# Fitting a nanobody to a PABC domain from Adineta

A phenylalanine stands out from one helix of the target, a PABC domain-containing protein from Adineta, with a glycine a turn away and a proline next door. Polar and charged residues border this patch, which the starting nanobody covered in the model.

Target sequence: MSSLASELASISSPEQQKEFLGNKLFPLVLERVKHPDITSKVTGELLELDNDELCRLIDSQDALSAKIDEVKAEIEACEPLSFPK

Starting nanobody: QVQLQESGGGLVQAGGSLRLSCAASGQHDDMDFMGWFRQAPGKEREFVALIDPEDGPTYYADSVQGRFTISRDNAETTVYLQMNSLKPEDTAVYYCAAFEFHVSAIHPFLKYWGQGTQVTVSS

Folding the sequences together gives this model.
């Protein structure tokens, strides 16, 4: 069991589990996309994934980066005016 | 509702130091990310530094790594940016930011900005 999965298992509230994962994701997404508005939107979409998948993504920089790019592209396709140029 | 007040900006010679402060007030817990962004003339606002809500990890842009240090005073909800070895390229308006988590929002990290403080580094 990874350190992240161990910490998550000690949290009983689903909302607090998502907050824990969101706090782990936010700086990683920010480093990739650089913009705080995009960071918040991408993080929100990522949090829709199952907690097990999120733990795997956080533990794999390559997988997380690919998923961030995928989600960002999906958001751009649906909300083109939401992105700064 | 969070309100941010920056201070500490000014004019400094290259190689010098400045310390920025950001006081947060209003209704929020101490678990929010806080950080600094900057915007130079003709450029987009860019990430500088971020500090984790649990006084744990700090995160820095590559361009400032090793020169800037972010820290937090939990008792007063104040964040500091110690800027050492300043370069003319660091000239910008520096904005304090806070990010509040809301699990049910489309944007789960609600963003708050300060008014900005000017940092000018002369050669």

Structures and outcomes alike were computed, so each change in binding reflects a prediction of the interface and was never measured. Numbering is sequential along each chain and follows no antibody scheme.

The phenylalanine, target F26, met nanobody residues F33 in CDR1, L50 in CDR2, and F99 and F109 in CDR3. Each candidate was built on the current lead, initially the starting design, and compared with it.

## L50F + F109L

Nanobody L50 lay against target F26 and P27. F109 touched target G22, F26 and T43, and its backbone hydrogen-bonded to S40. With L50F + F109L in place, the nanobody was predicted to bind worse. No reliable pose emerged, so contacts could not explain the loss.

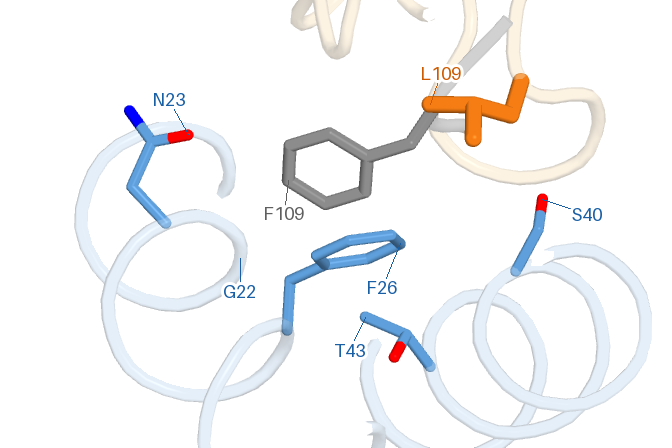
F109L is shown near target G22, N23, F26, S40 and T43, with the old side chain gray, the new one orange and target residues blue. Only one of the repeated predictions is pictured each time, with dashes for its possible hydrogen bonds; the text goes by what most predictions agree on, which may be fewer bonds.

## F101L + H107P

In CDR3, F101 rested on target E19 and L47, and H107 on target K41. When F101L + H107P was modeled, the complex was stabilized, and this candidate became the current lead.

L101 now met target E19 and G22, while P107 met S40 and K41. Elsewhere, nanobody D32 gained a hydrogen bond to target N23, L50 reached target L30, and F109 left target G22. The smaller leucine may have fitted better against the helix, and proline may have stiffened the loop, but their contributions could not be separated.

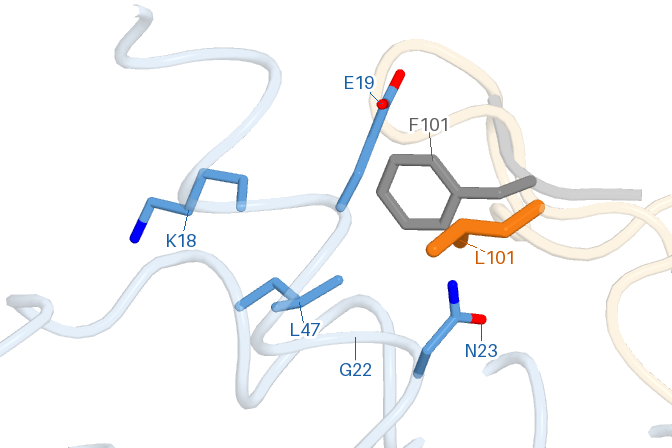
F101L is shown with target K18, E19, G22, N23 and L47.

## F33I + F99I

F33 covered target N23, F26 and P27, while F99 touched target F26 and P36. Predicted binding with F33I + F99I worsened sharply, and the placement became uncertain. Removing both rings may have left target F26 poorly enclosed.

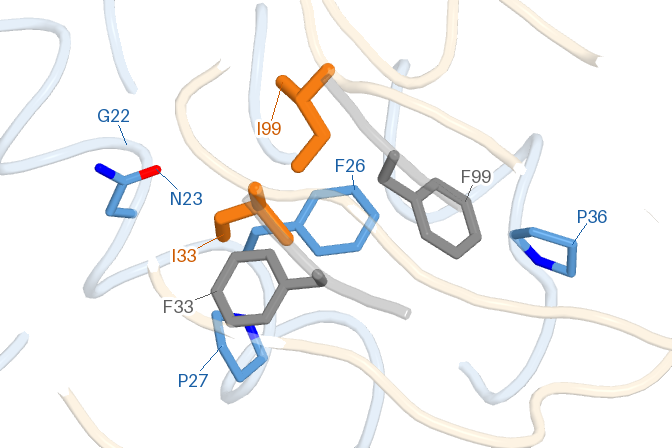
F33I and F99I are shown with target G22, N23, F26, P27 and P36.

## P107L + K111V

P107 sat against target S40 and K41. Farther along CDR3, K111 touched target P36 and formed a salt bridge with D37. There was reason to expect much weaker binding from P107L + K111V. The model found no dependable arrangement, though valine cannot form a salt bridge and leucine lacks proline's backbone restraint.

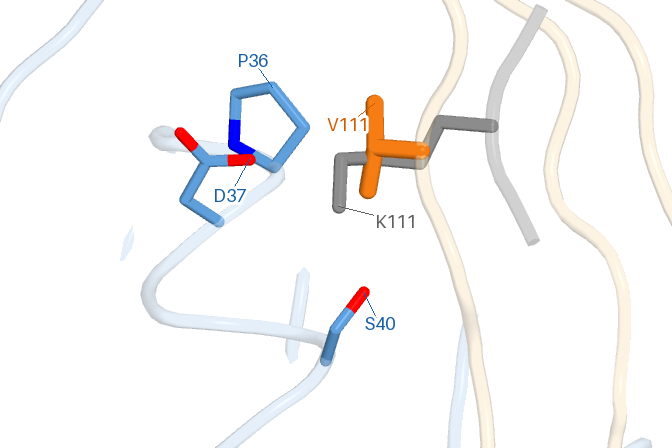
K111V is shown with target P36, D37 and S40.

## S104K + P108V

Both positions lie in CDR3, where S104 had no consistent target contact and P108 rested on target G44. Carrying S104K + P108V, the nanobody was predicted to bind less well.

K104 reached target E15, but V108 lost steady contact. L101 and P107 picked up target L47, while P107 left target S40 and K41 and F109 lost its backbone bond to S40. The loop seemed to have shifted away from its earlier supports.

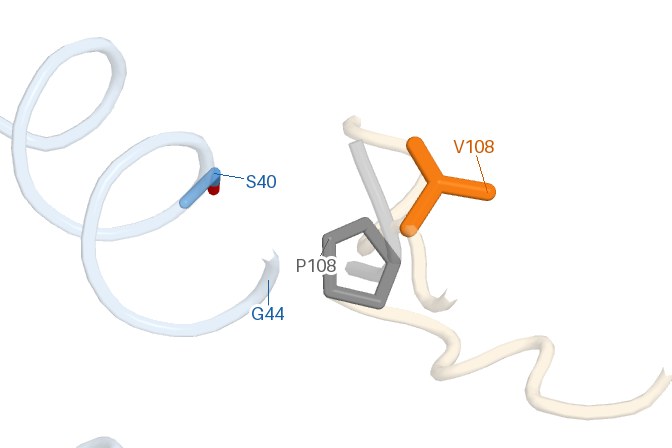
P108V is shown with target S40 and G44.

## L50K + P107S

L50 contacted target F26, P27 and L30, and P107 contacted target S40 and K41. Modeling L50K + P107S greatly destabilized the complex and left its geometry unresolved. A charge on that nonpolar patch could be costly, as could a looser CDR3.

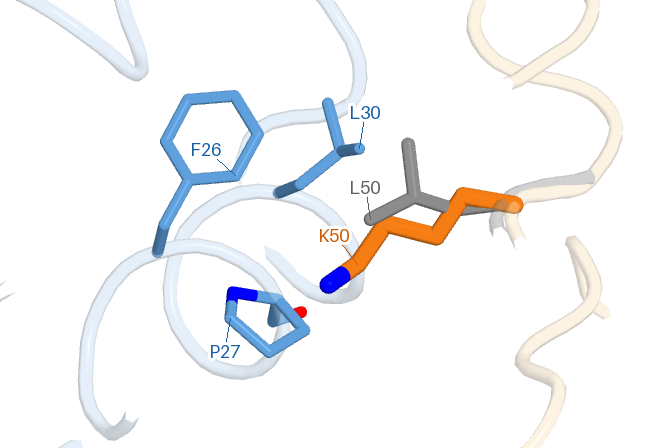
L50K, laid onto the earlier design's pose, is shown with target F26, P27 and L30.

## Y59A + P108S

Y59, in CDR2, lay over target P27 and E31, and P108 over target G44. Binding with Y59A + P108S worsened in the prediction.

A59 kept only target E31, and S108 made no lasting contact. Again P107 traded target S40 and K41 for L47, and F109 lost its backbone bond. Seeing this shift with both valine and serine at 108 suggested that proline held the loop in place, perhaps by nestling where target G44 has no side chain.

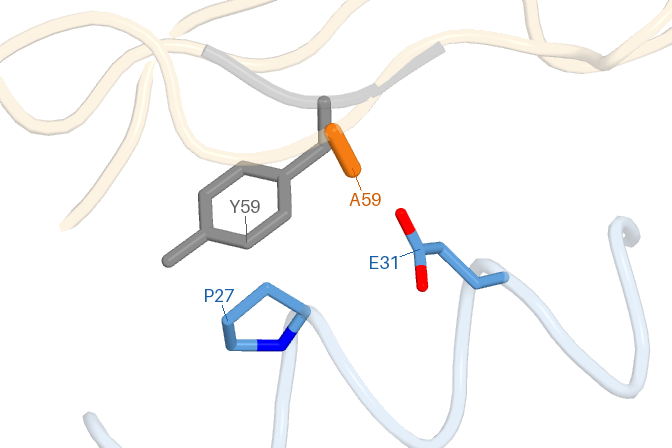
Y59A is shown with target P27 and E31.

## F33K + F109W

F33 spanned target N23, F26 and P27. F109 met target F26 and T43, with its backbone bonded to S40. F33K + F109W was expected to weaken binding greatly. No trustworthy pose remained to show whether the charge, the larger ring or both were responsible.

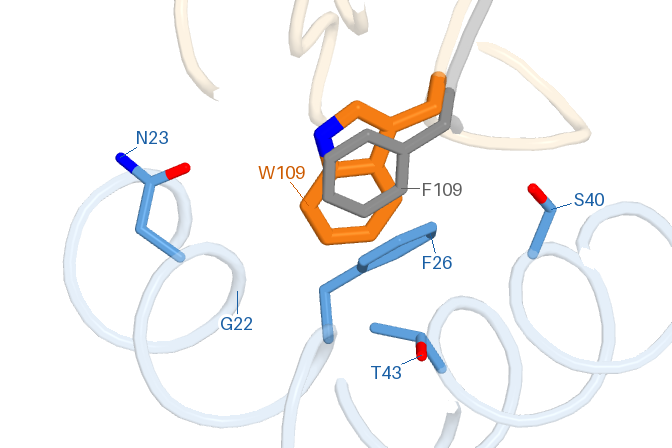
F109W is shown with target G22, N23, F26, S40 and T43.

## F33Y + F109L

These replacements altered the same neighbors of target F26, adding a hydroxyl at 33 and removing the ring at 109. With F33Y + F109L, the nanobody was predicted to bind far worse, and it could not be placed reliably. F109L had now appeared in two poorer candidates, though never alone.

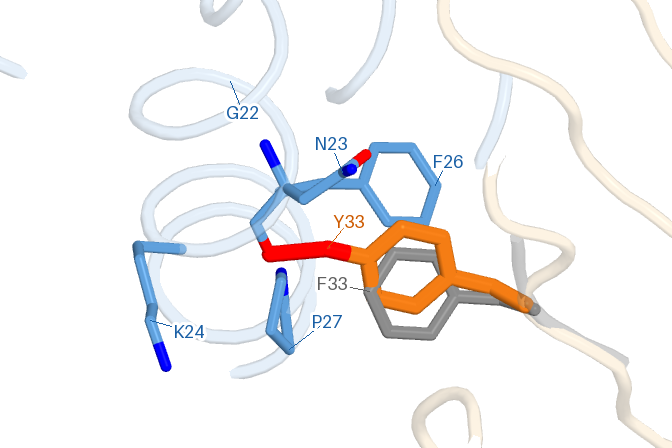
F33Y is shown with target G22, N23, K24, F26 and P27.

## L50H + F109V

L50 covered target F26, P27 and L30, while F109 packed against target F26 and T43. The modeled complex was strongly destabilized by L50H + F109V, with no settled binding mode. Histidine is more polar than leucine and valine much smaller than phenylalanine, so either could have spoiled the nonpolar fit.

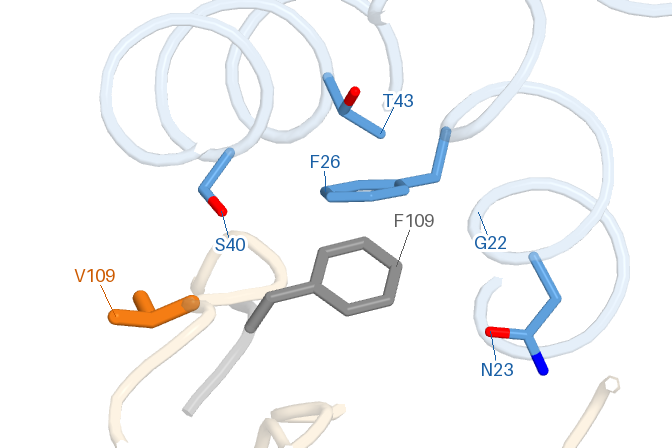
F109V is shown with target G22, N23, F26, S40 and T43.

## F33I + P107H

F33 lay on target N23, F26 and P27. P107, beside target S40 and K41, reverted to its starting histidine. Computed binding with F33I + P107H fell steeply, and the pose was uncertain. Since histidine had been compatible with the starting complex, losing the ring at 33 was the likelier cause.

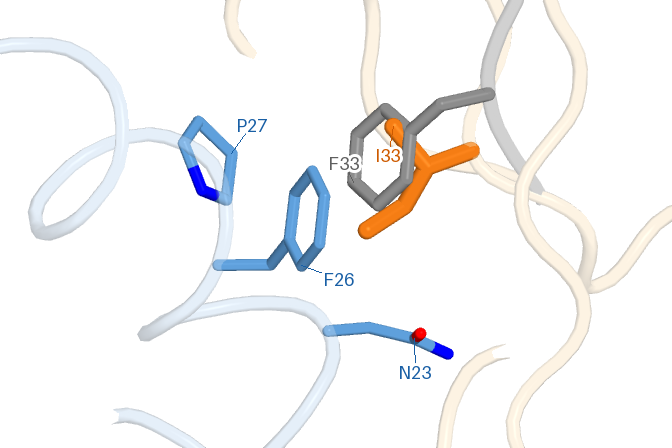
F33I is shown with target N23, F26 and P27.

## L101N + K111H

L101 touched target E19 and G22, while K111 touched target P36 and paired with D37. L101N + K111H was expected to make binding neither stronger nor weaker, and the current lead stayed.

N101 hydrogen-bonded to target N23 and the backbone of E19, and H111 to target D37. F109 regained target G22, but nanobody D32 came close to the like-charged target E19. The new polar bonds may have roughly offset what was lost.

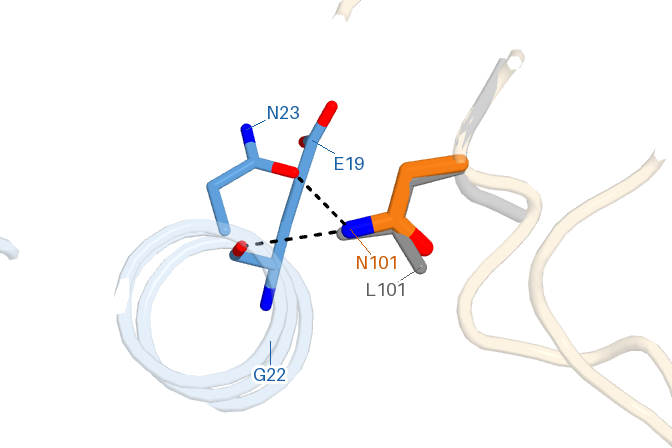
L101N is shown with target E19, G22 and N23.

## F33G + Y59Q

Both original rings touched target P27, with F33 also meeting N23 and F26, and Y59 meeting E31. With F33G + Y59Q in place, the nanobody was predicted to bind much more weakly. No convincing pose was found. Proline packs well against aromatic faces, and target P27 had probably lost that cover.

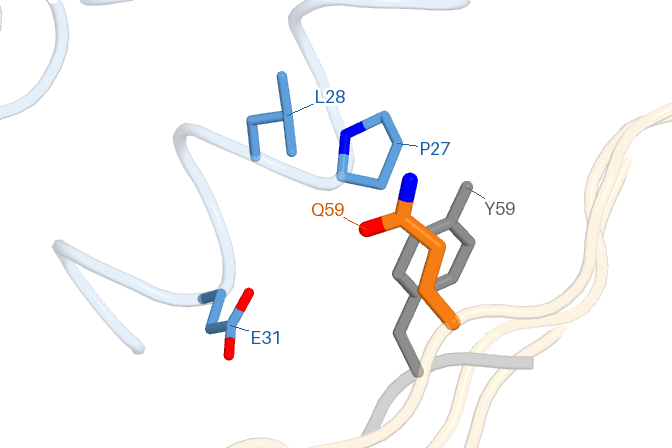
Y59Q is shown with target P27, L28 and E31.

## D32T + F109Y

D32, in CDR1, hydrogen-bonded to target N23. F109 touched target F26 and T43 and bonded to S40 through its backbone. When D32T + F109Y was modeled, the complex was greatly destabilized.

T32 lost steady contact. Y109 kept the old contacts and added hydrogen bonds to target N23 and the backbones of G22 and N23. Extra bonds evidently did not ensure a better interface. Burying a hydroxyl, or losing the D32 bond, may have cost more than they returned.

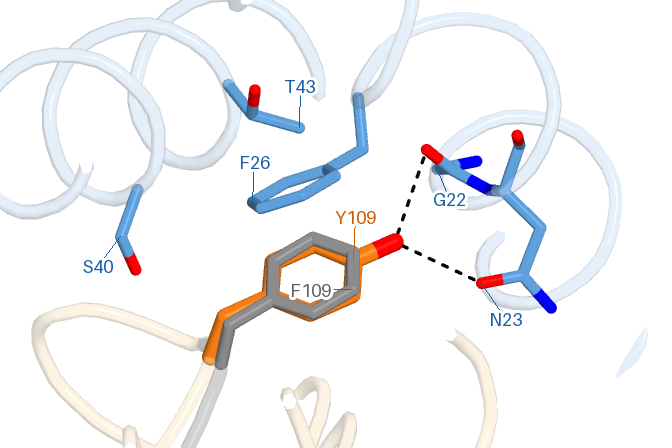
F109Y is shown with target G22, N23, F26, S40 and T43.

## L101T + K111Y

L101 packed against target E19 and G22, and K111 met target P36 and formed the D37 salt bridge. Predicted binding with L101T + K111Y worsened.

T101 hydrogen-bonded to target N23, while Y111 touched target P36 and D37 and hydrogen-bonded to the latter. F109 regained target G22, but P107 lost target K41. These residues apparently compensated less well than asparagine and histidine had, though the contacts did not clearly show why.

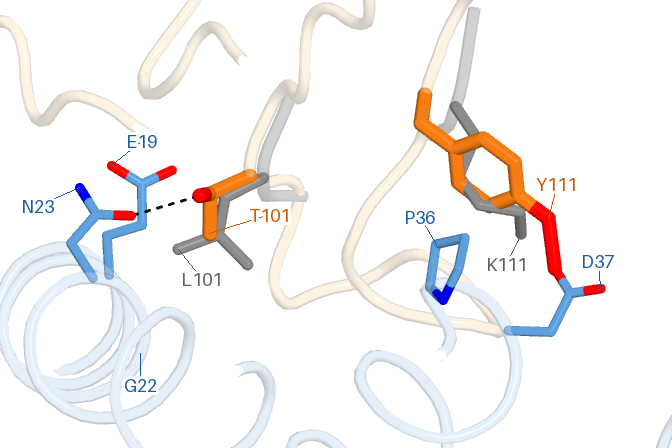
K111Y and L101T are shown with target E19, G22, N23, P36 and D37.

## F99I + V103L

In CDR3, F99 touched target F26 and P36, and V103 lay along target E15, K18 and E19. There was reason to expect stronger binding from F99I + V103L, which became the current lead.

I99 kept only target F26, and L103 kept valine's partners. F109 regained target G22 and lost its backbone bond to S40, which now bonded to nanobody K111. Leucine may have better covered the carbon stems of the charged target residues. The tolerance of F99I here also pointed toward F33I as the problem in their earlier pairing.

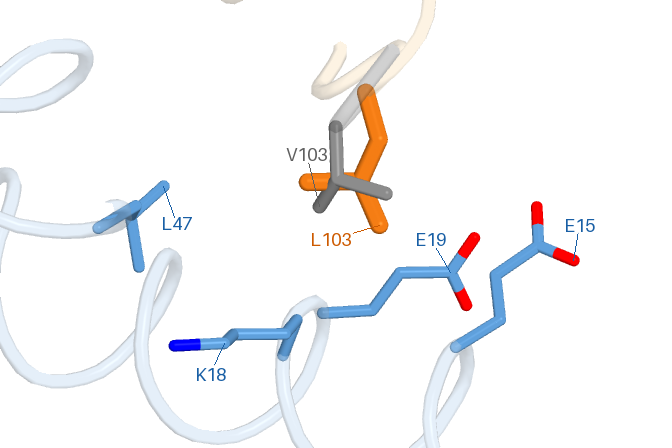
V103L is shown with target E15, K18, E19 and L47.

## L50Y + L103I

L50 sat on target F26, P27 and L30, and L103 on target E15, K18 and E19. With L50Y + L103I, the nanobody was predicted to bind far worse and had no well-defined pose. Tyrosine may have crowded the central patch, or isoleucine's branching near the backbone may have fitted poorly.

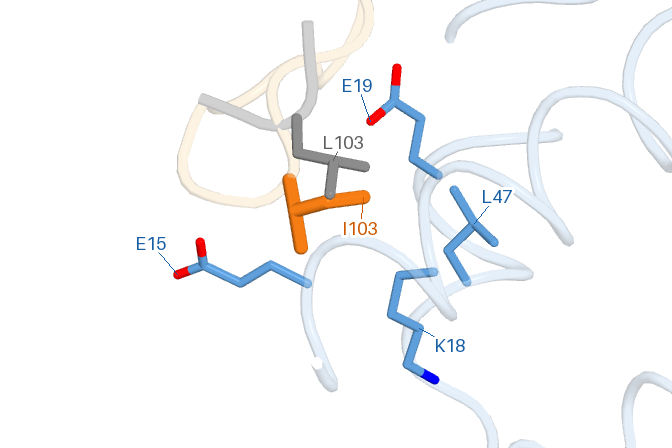
L103I is shown with target E15, K18, E19 and L47.

## D52E + P53L

Neither D52 nor P53, both in CDR2, consistently touched the target. Modeling D52E + P53L stabilized the complex, and this candidate became the current lead.

The new residues made no steady contact either, although nanobody L101 gained target N23. The contacts did little to explain the gain, which may have come indirectly from a change in loop shape.

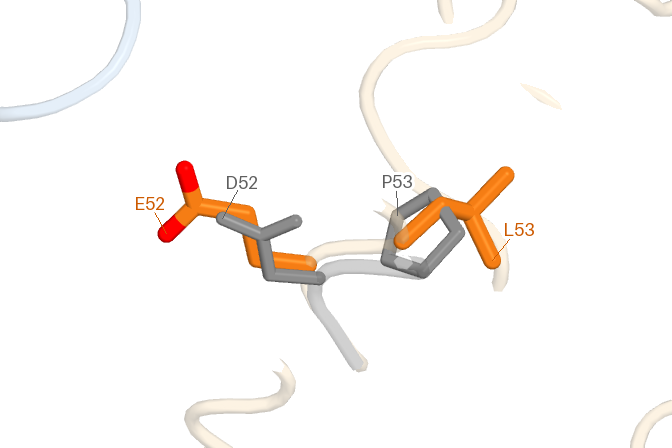
D52E and P53L are shown, with no target residue close enough to be drawn.

## What this target wants from a binder

The best design carried F101L + H107P, F99I + V103L and D52E + P53L. Its interface was modeled confidently, and its predicted binding was far better than that of the start.

Final nanobody: QVQLQESGGGLVQAGGSLRLSCAASGQHDDMDFMGWFRQAPGKEREFVALIELEDGPTYYADSVQGRFTISRDNAETTVYLQMNSLKPEDTAVYYCAAIELHLSAIPPFLKYWGQGTQVTVSS

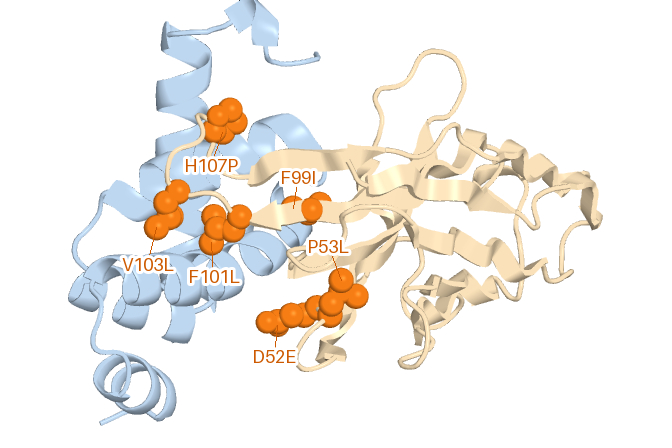
The whole final complex is shown with the target pale blue, the nanobody pale orange and side chains that differ from the start as orange spheres.

The predictions favored a close, nonpolar fit around target F26, P27 and L30, with phenylalanine at nanobody 33 and 109, leucine at 50 and tyrosine at 59. Every candidate that altered these positions fared worse, though always with two replacements at once. Framework F37, F47 and W113, never varied, extended the cover over target L30 and P36.

In CDR3, the predictions favored isoleucine at 99 against target F26, leucines at 101 and 103 along the helix from target E15 to N23, and prolines at 107 and 108 against target S40, K41 and G44. At the polar rim, they supported keeping D32 for target N23 and K111 for target D37 and S40, although N101 with H111 did about as well as leucine with lysine. E52 with L53 was favored without direct contact.

The changes to avoid, by these predictions, were added charge, polarity or bulk at 33, 50 and 109, smaller side chains at 33 and 109, and loss of the CDR3 prolines.